Client: The target is a halobacterial output domain-containing protein from Halobacteria, and the binder is a nanobody.

Target sequence: MAPSTPRDSDTSPDLLVDIVETLETHGLPSDSYQLHDAVDVEALERLLVSSAGDVEVRFTVEGIQLVVTQDGVDVLLDEPAGSPDH

Starting nanobody: DVQLVESGGGLVQPGGSLRLSCAASGFTIGDYRSGWFRQAPGKEREFIGAIASNNNVSYYAVSEKGRFTISRDNSKNTLYLQMNSLRPEDTAVYYCAAGPNSYYFPINEGSYDYWGQGTLVTVSS

Co-folded model of the target and the binder:
């Protein structure tokens, strides 16, 4: 399992990068989707800050379900979309 | 006339499961962010989770750690809360609520325009 690194800085540019990198790790290059169609990243950042880390947010990009918390970005499923193998 | 009506509350043993329903009338619940709060005696109302319009984004209180799942059936205009591994500290009145989908924080009660009357869940051996 990849460790979630605690975030030590303002999350604005780091969150977008983390989402894009997580999706690329799971086979989605950044030019194959439009992130703003799935989630408003600026609103997500405000939510995470205002919630003091008490909320997790889940959303899906091209069949990949992401989980975002104050601690970082993870994938809820362990496999690409459409795979029955857990 | 706009209404949210919760049902499915009751007495359940520790470790058990319970599914709450929230039927909306007078508006289309799928057009709103909708979710669940709860209030234990003597405590402030606490956010459990919510789901955005079109089911693309959902929000959960981290403290529930996957024990609770929110779903919405737009064909029945109904929101659900599935609660598993219930504990006595889950005893509370559970409320459903609906509000605008963007620019409001889901944890903030003030971001919800419509509220149900509440349904009591008691977790006791």

Where do they meet?

Consultant: The site on the target combines a strand, Val55 to Thr60, with helix and loop residues from Ala38 to Leu47. Numbering is sequential along each chain, with no antibody scheme. Every structure, gain, loss and unchanged result here is computed rather than measured.

Client: The first design makes N56L, Y59W, F105T and P106F. Binder Asn56 hydrogen-bonds to the backbone of target Ala38, while binder Tyr59, Phe105 and Pro106 all touch target Leu47. Is the set deleterious to binding?

Consultant: Yes, it is predicted to be deleterious, so the start remains the current lead. No reliable pose emerges, so contacts cannot tell us which mutation is responsible.

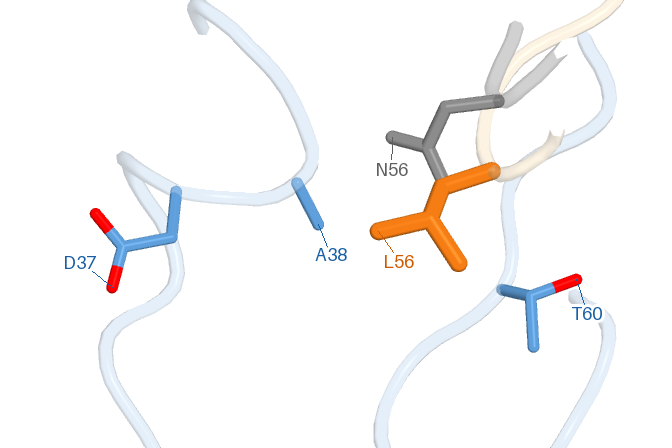
N56L near target Asp37, Ala38 and Thr60, with the old side chain gray, the new one orange and target residues blue. Each close-up shows one of several predicted models, with close polar atoms joined by dashes; some don't hold up in repeat predictions, and the text doesn't count them.

Client: Binder Ser58, in CDR2, shares a backbone hydrogen bond with target Arg58. S58M: keep or toss?

Consultant: Keep; predicted binding improves, and this becomes the current lead. Met58 makes the same bond, which involves no side-chain atoms, so the contacts leave the gain unexplained.

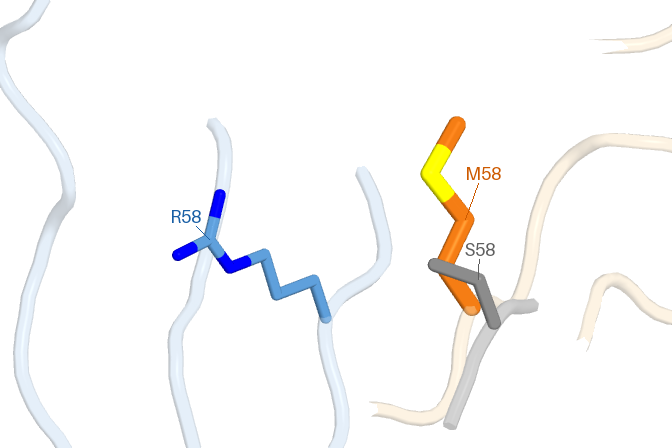
S58M beside target Arg58.

Client: Binder Asn56 now hydrogen-bonds to the backbones of target Ala38 and Thr60. What would you anticipate from N56L alone?

Consultant: A decline in predicted binding. Leu56 only grazes that patch. Its hydrocarbon side chain cannot form the amide's hydrogen bonds, and it apparently finds little packing in exchange.

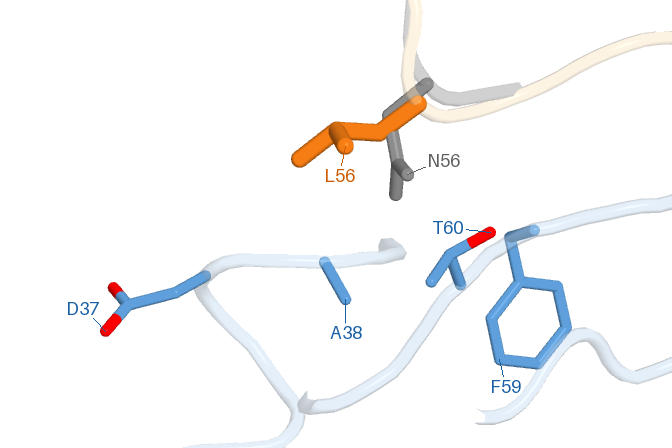
N56L with target Asp37, Ala38, Phe59 and Thr60.

Client: Binder Tyr104, in CDR3, rests on target Ala43. I'm curious whether Y104R holds the target more firmly than the current lead does.

Consultant: No, less firmly, by prediction. Arg104 lies close to target Arg46, and repulsion between the positive charges probably outweighs a new contact between binder Val57 and target Val39.

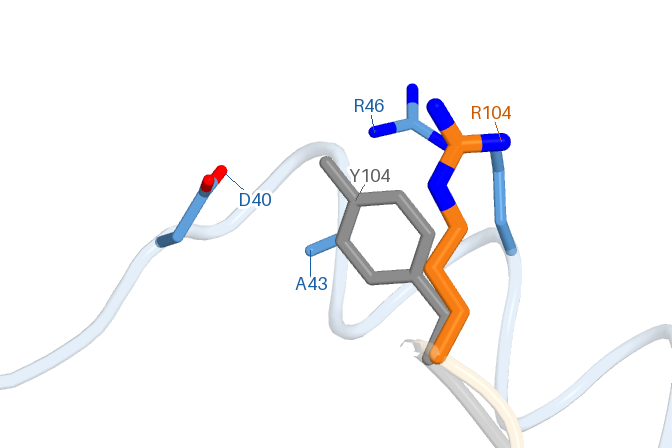
Y104R with target Asp40, Ala43 and Arg46.

Client: Binder Val57 only brushes the target around Ala38, Val39 and Phe59. Would V57Y be a gain or a loss?

Consultant: A large predicted loss. Tyr57 hydrogen-bonds to the backbone of target Ala38 and lies against target Val39 and Phe59, but binder Asn56 loses its bond to target Thr60. Despite adding contacts, the bulky ring may disturb how CDR2 sits.

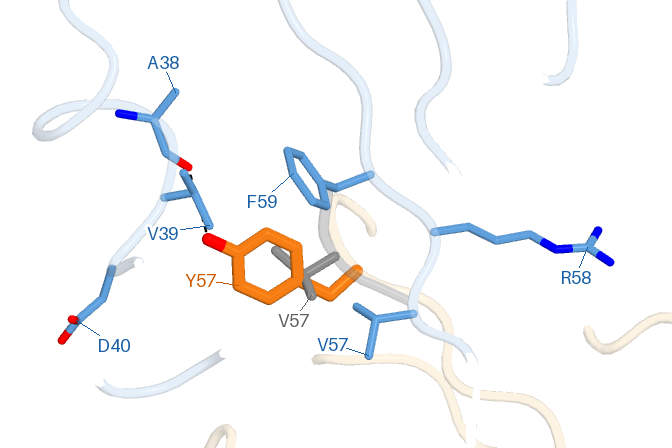
V57Y with target residues including Ala38, Val39 and Phe59.

Client: Would N56E with M58T help or hurt? Binder Asn56 bonds to target Ala38 and Thr60, and binder Met58 pairs with the backbone of target Arg58.

Consultant: Hurt, and badly, in the prediction. Thr58 keeps the backbone pairing, but Glu56 loses both hydrogen bonds. Binder Tyr59 and Ile107 gain contact with target Val55, while binder Val62 leaves target Glu56. A longer, charged residue at 56 is a plausible cause, though the mutations are not separated.

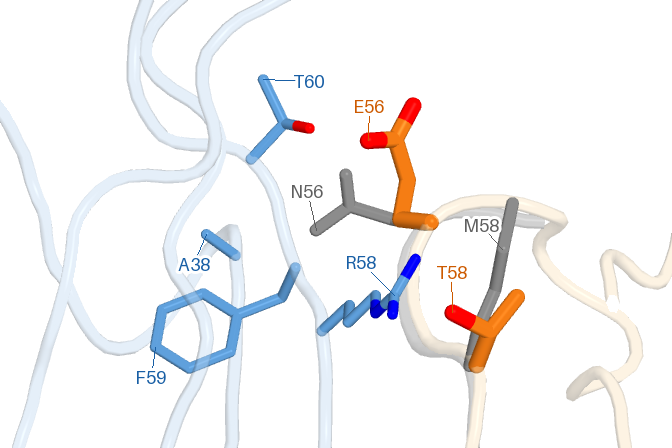
N56E and M58T with target Ala38, Arg58, Phe59 and Thr60.

Client: Is V57Y with Y104Q deleterious? Binder Val57 has only glancing contacts, and binder Tyr104 leans on target Ala43.

Consultant: Yes, it is computed to be strongly deleterious. Tyr57 again engages target Ala38, Val39 and Phe59, while Gln104 hardly reaches target Arg46. Since V57Y does poorly alone, it is the likelier cause.

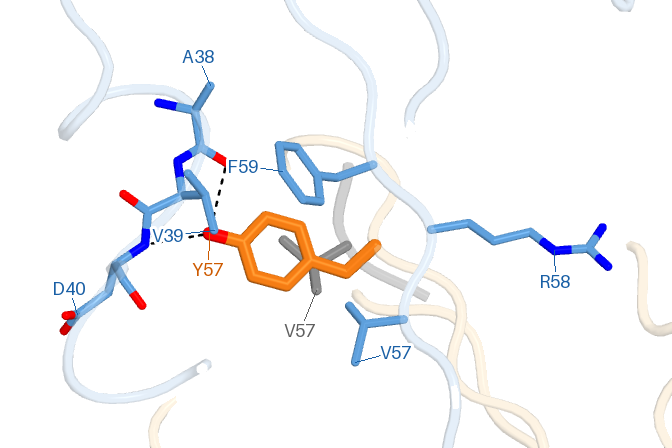
V57Y amid target Ala38, Val39, Asp40 and Phe59.

Client: Binder Ala52 has no lasting target contact, and binder Tyr59 sits against target Leu47 and Val57. A52L with Y59F: keep or toss?

Consultant: Keep; modelled binding improves, and both join S58M in the current lead. Binder Phe59 touches target Leu47, Val55 and Val57, a hydrophobic patch that may prefer a ring without a hydroxyl. Binder Tyr103 also settles onto target Val39 and Asp40, hydrogen-bonding to the latter's backbone, while binder Phe105 leaves target Ser50. Leu52 makes no steady contact but could influence the loops, so neither mutation gets sole credit.

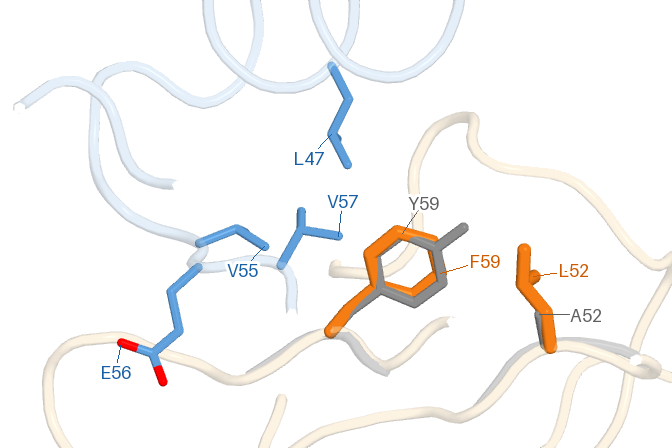
Y59F and A52L with target Leu47, Val55, Glu56 and Val57.

Client: Binder Phe105 now lacks a stable target contact. What would you expect from F105W?

Consultant: Essentially no change in predicted binding, so the current lead stays. Trp105 finds no steady partner either, which may be why the larger ring matters little. Binder Tyr104 loses contact with target Ala43.

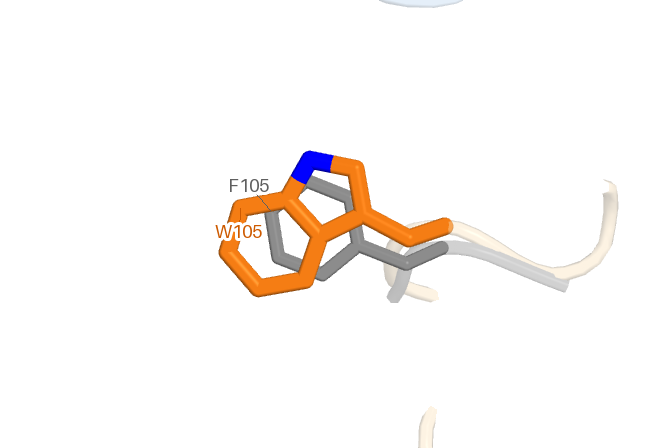
F105W, with no target residue close enough to draw.

Client: Take G30Y, N56G, M58T and Y103P. Binder Gly30 has no steady contact, Asn56 bonds to target Ala38 and Thr60, Met58 meets target Arg58, and Tyr103 covers target Val39, Asp40 and Ala43. Is the target held more firmly?

Consultant: No, the modelled hold is less firm. Pro103 retains only target Ala43, Gly56 loses the hydrogen bonds, and binder Phe59 slips off target Val55. Thr58 keeps its backbone bond and Tyr30 stays unengaged. The losses at 56 and 103 could both contribute.

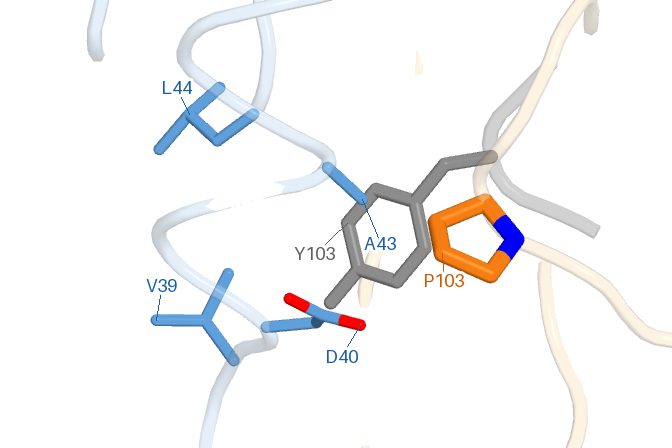
Y103P with target Val39, Asp40, Ala43 and Leu44.

Client: Would N55G, M58T, Y104D and F105W be a gain or a loss? Binder Asn55 and Phe105 have no regular partners, Met58 meets target Arg58, and Tyr104 lies on target Ala43 and Arg46.

Consultant: A predicted gain, and all four enter the current lead. Asp104 forms a salt bridge with target Arg46. Thr58 preserves the backbone bond, Trp105 skims target Leu47, and Gly55 has no steady contact. Charge pairing is an appealing explanation, given the decline with arginine at 104, but Y104D is not tested alone.

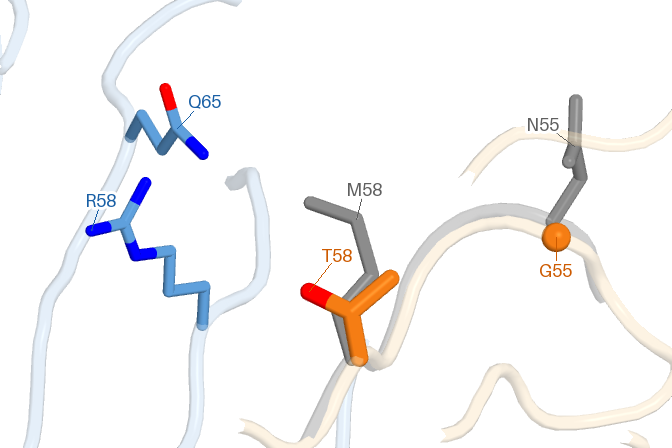
M58T and N55G with target Arg58 and Gln65.

Client: Binder Tyr103 now covers target Val39, Asp40, Ala43 and Leu44, and bonds to the Asp40 backbone. Would Y103N help or hurt?

Consultant: It is predicted to hurt greatly. Asn103 only brushes target Asp40, Ala43 and Arg46. This small polar side chain seemingly cannot replace the ring's broad packing or reach the same hydrogen-bond partner.

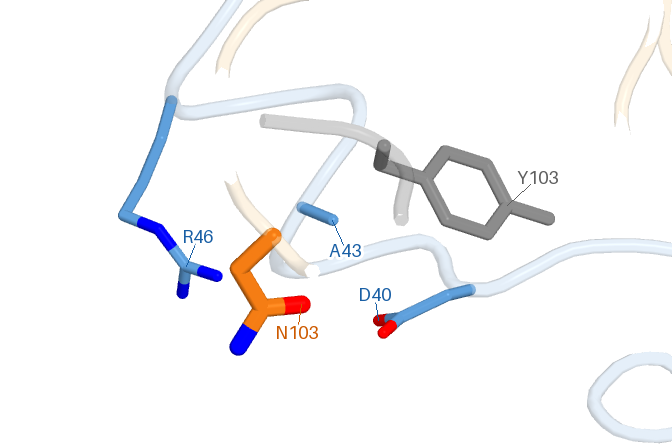
Y103N with target Asp40, Ala43 and Arg46, the old binder laid onto the new pose.

Client: Are I29V, N56E, F59Y and N101P deleterious together? Binder Ile29 and Asn101 lack steady contacts, Asn56 bonds to target Ala38 and Thr60, and Phe59 touches target Leu47, Val55 and Val57.

Consultant: Yes, severely so in the prediction. Glu56 loses the hydrogen bonds and Tyr59 loses target Val55, while Val29 and Pro101 remain unengaged. The CDR2 changes look responsible, although proline could also alter the shape of CDR3.

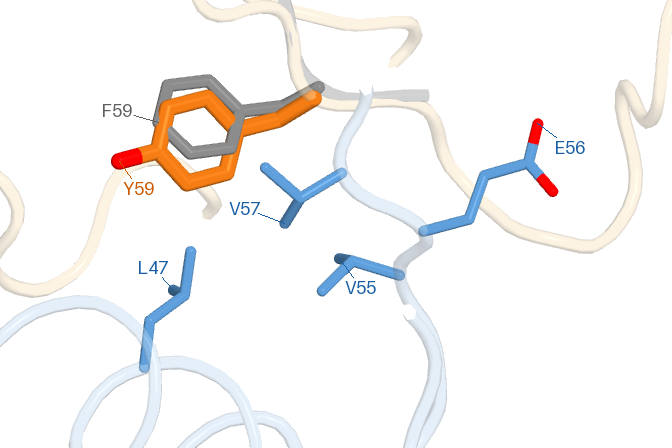
F59Y with target Leu47, Val55, Glu56 and Val57.

Client: N56S with W105M: keep or toss? Besides its hydrogen bonds, binder Asn56 rests against target Phe59 and Thr60; binder Trp105 just grazes target Leu47.

Consultant: Either. Predicted binding is about the same, and the current lead stays. Met105 also grazes target Leu47, and Ser56 makes only faint contacts. So asparagine's hydrogen bonds are not indispensable: perhaps a small, neutral, polar residue is tolerated, or Met105 offsets a cost.

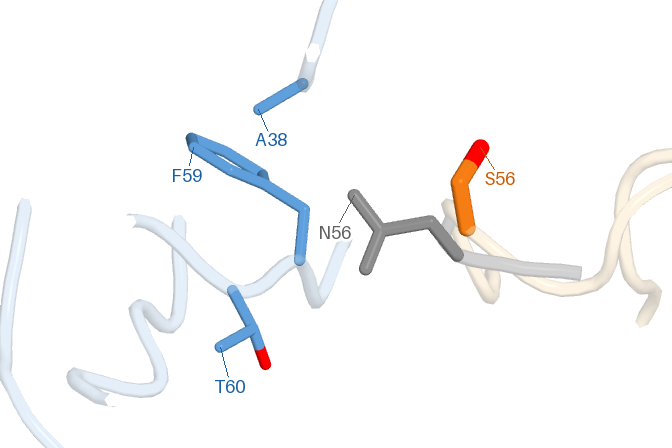
N56S with target Ala38, Phe59 and Thr60.

Client: What would you anticipate from L52Q, G55N, N56D and F59Y? Binder Leu52 and Gly55 have no lasting contacts, Asn56 bonds to the target backbone, and Phe59 occupies the hydrophobic patch.

Consultant: A steep decline in computed binding. Asp56 loses the hydrogen bonds, though Tyr59 keeps the patch contacts. Asn55 skims target Asp37 and Ala38, and Gln52 has no steady partner. Aspartate is asparagine's size but charged and lacking its donor group, which may suit this backbone poorly. The other mutations may share the blame.

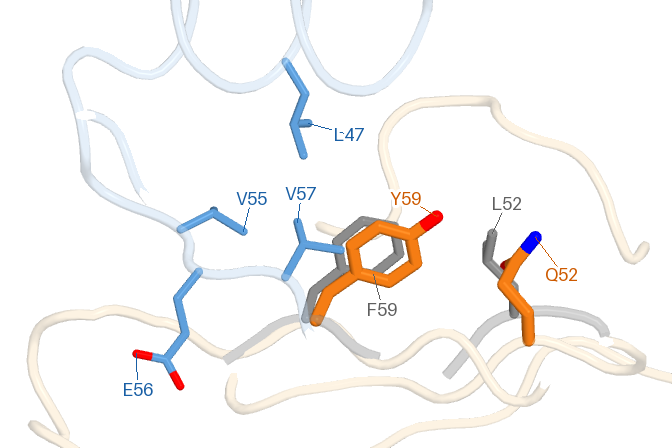
F59Y and L52Q with target Leu47, Val55, Glu56 and Val57.

Client: I wonder whether V57E with F59H holds the target more firmly. Binder Val57 lightly touches target Ala38 and the strand, and binder Phe59 contacts target Leu47, Val55 and Val57.

Consultant: No, far less firmly, as modelled. Glu57 lies against target Val39, His59 loses target Val55, and binder Tyr60 loses its packing against target Glu56. Putting a charge and a polar ring against hydrophobic surfaces is probably costly.

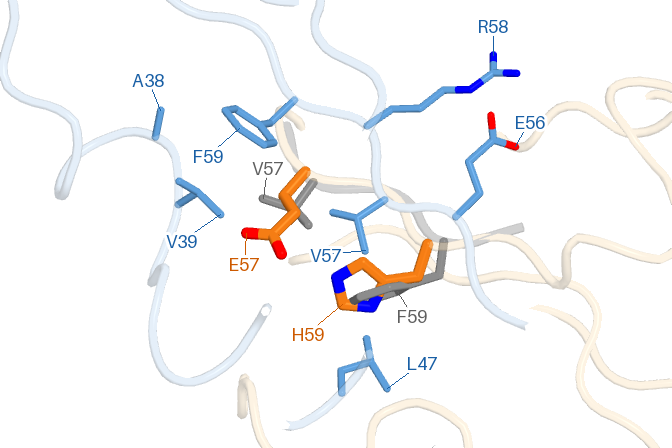
F59H and V57E with target residues including Val39, Leu47 and Val57.

Client: Would G55S, N56E, Y103P and S111D be a gain or a loss? Binder Gly55 and Ser111 lack steady contacts, Asn56 bonds to target Ala38 and Thr60, and Tyr103 covers target Val39, Asp40, Ala43 and Leu44.

Consultant: A predicted loss. Glu56 scarcely reaches target Arg58, and Pro103 trades the ring's contacts for a backbone hydrogen bond to target Arg46. Ser55 and Asp111 stay unengaged. Binder Trp105 moves onto target Ala43, Leu44 and Leu47 as binder Pro106 leaves Leu47, which may compensate only in part.

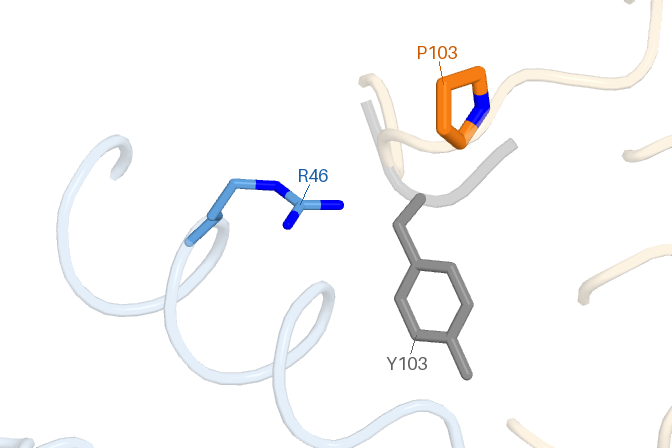
Y103P beside target Arg46, the old binder laid onto the new pose.

Client: Which design comes out best overall?

Consultant: The one carrying A52L, N55G, S58T, Y59F, Y104D and F105W, which is predicted to bind far better than the start.

Its sequence: DVQLVESGGGLVQPGGSLRLSCAASGFTIGDYRSGWFRQAPGKEREFIGAILSNGNVTFYAVSEKGRFTISRDNSKNTLYLQMNSLRPEDTAVYYCAAGPNSYDWPINEGSYDYWGQGTLVTVSS

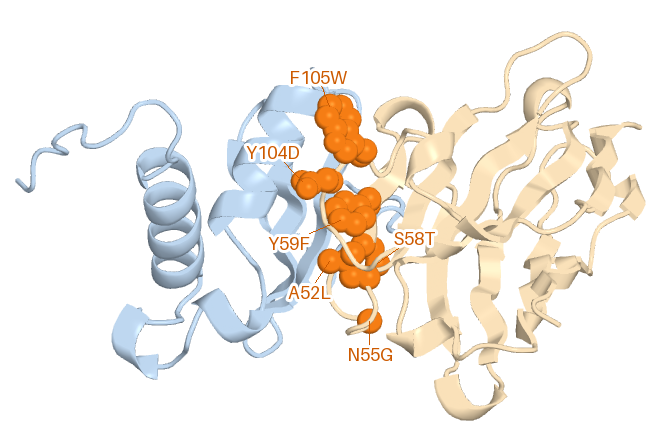
The whole final complex, target pale blue and binder pale orange, with side chains that differ from the start as orange spheres.

Client: What does this target want from a binder?

Consultant: The predictions favor backbone pairing along its strand: binder Thr58, Tyr60 and Val62 bond to target Arg58, Glu56 and Asp54, respectively. Serine, methionine and threonine all preserve the bond at 58, while 60 and 62 are never varied.

They also favor hydrophobic cover beside that strand, with binder Phe59 on target Leu47, Val55 and Val57, and binder Pro106 on target Leu47. Binder Tyr103 has strong support as a large ring that covers the helix and bonds to the backbone of target Asp40. An acidic residue at binder position 104 appears to suit target Arg46. Binder position 56 does best with a compact, neutral, polar residue, asparagine or possibly serine, while 105 accepts several hydrophobic side chains.

In the binder, the predictions argue against leucine at 56, tyrosine at 57, asparagine at 103 and arginine at 104. Acidic residues at 56 or 57, histidine at 59 and proline at 103 also look unfavorable, though that evidence comes only from combined mutations.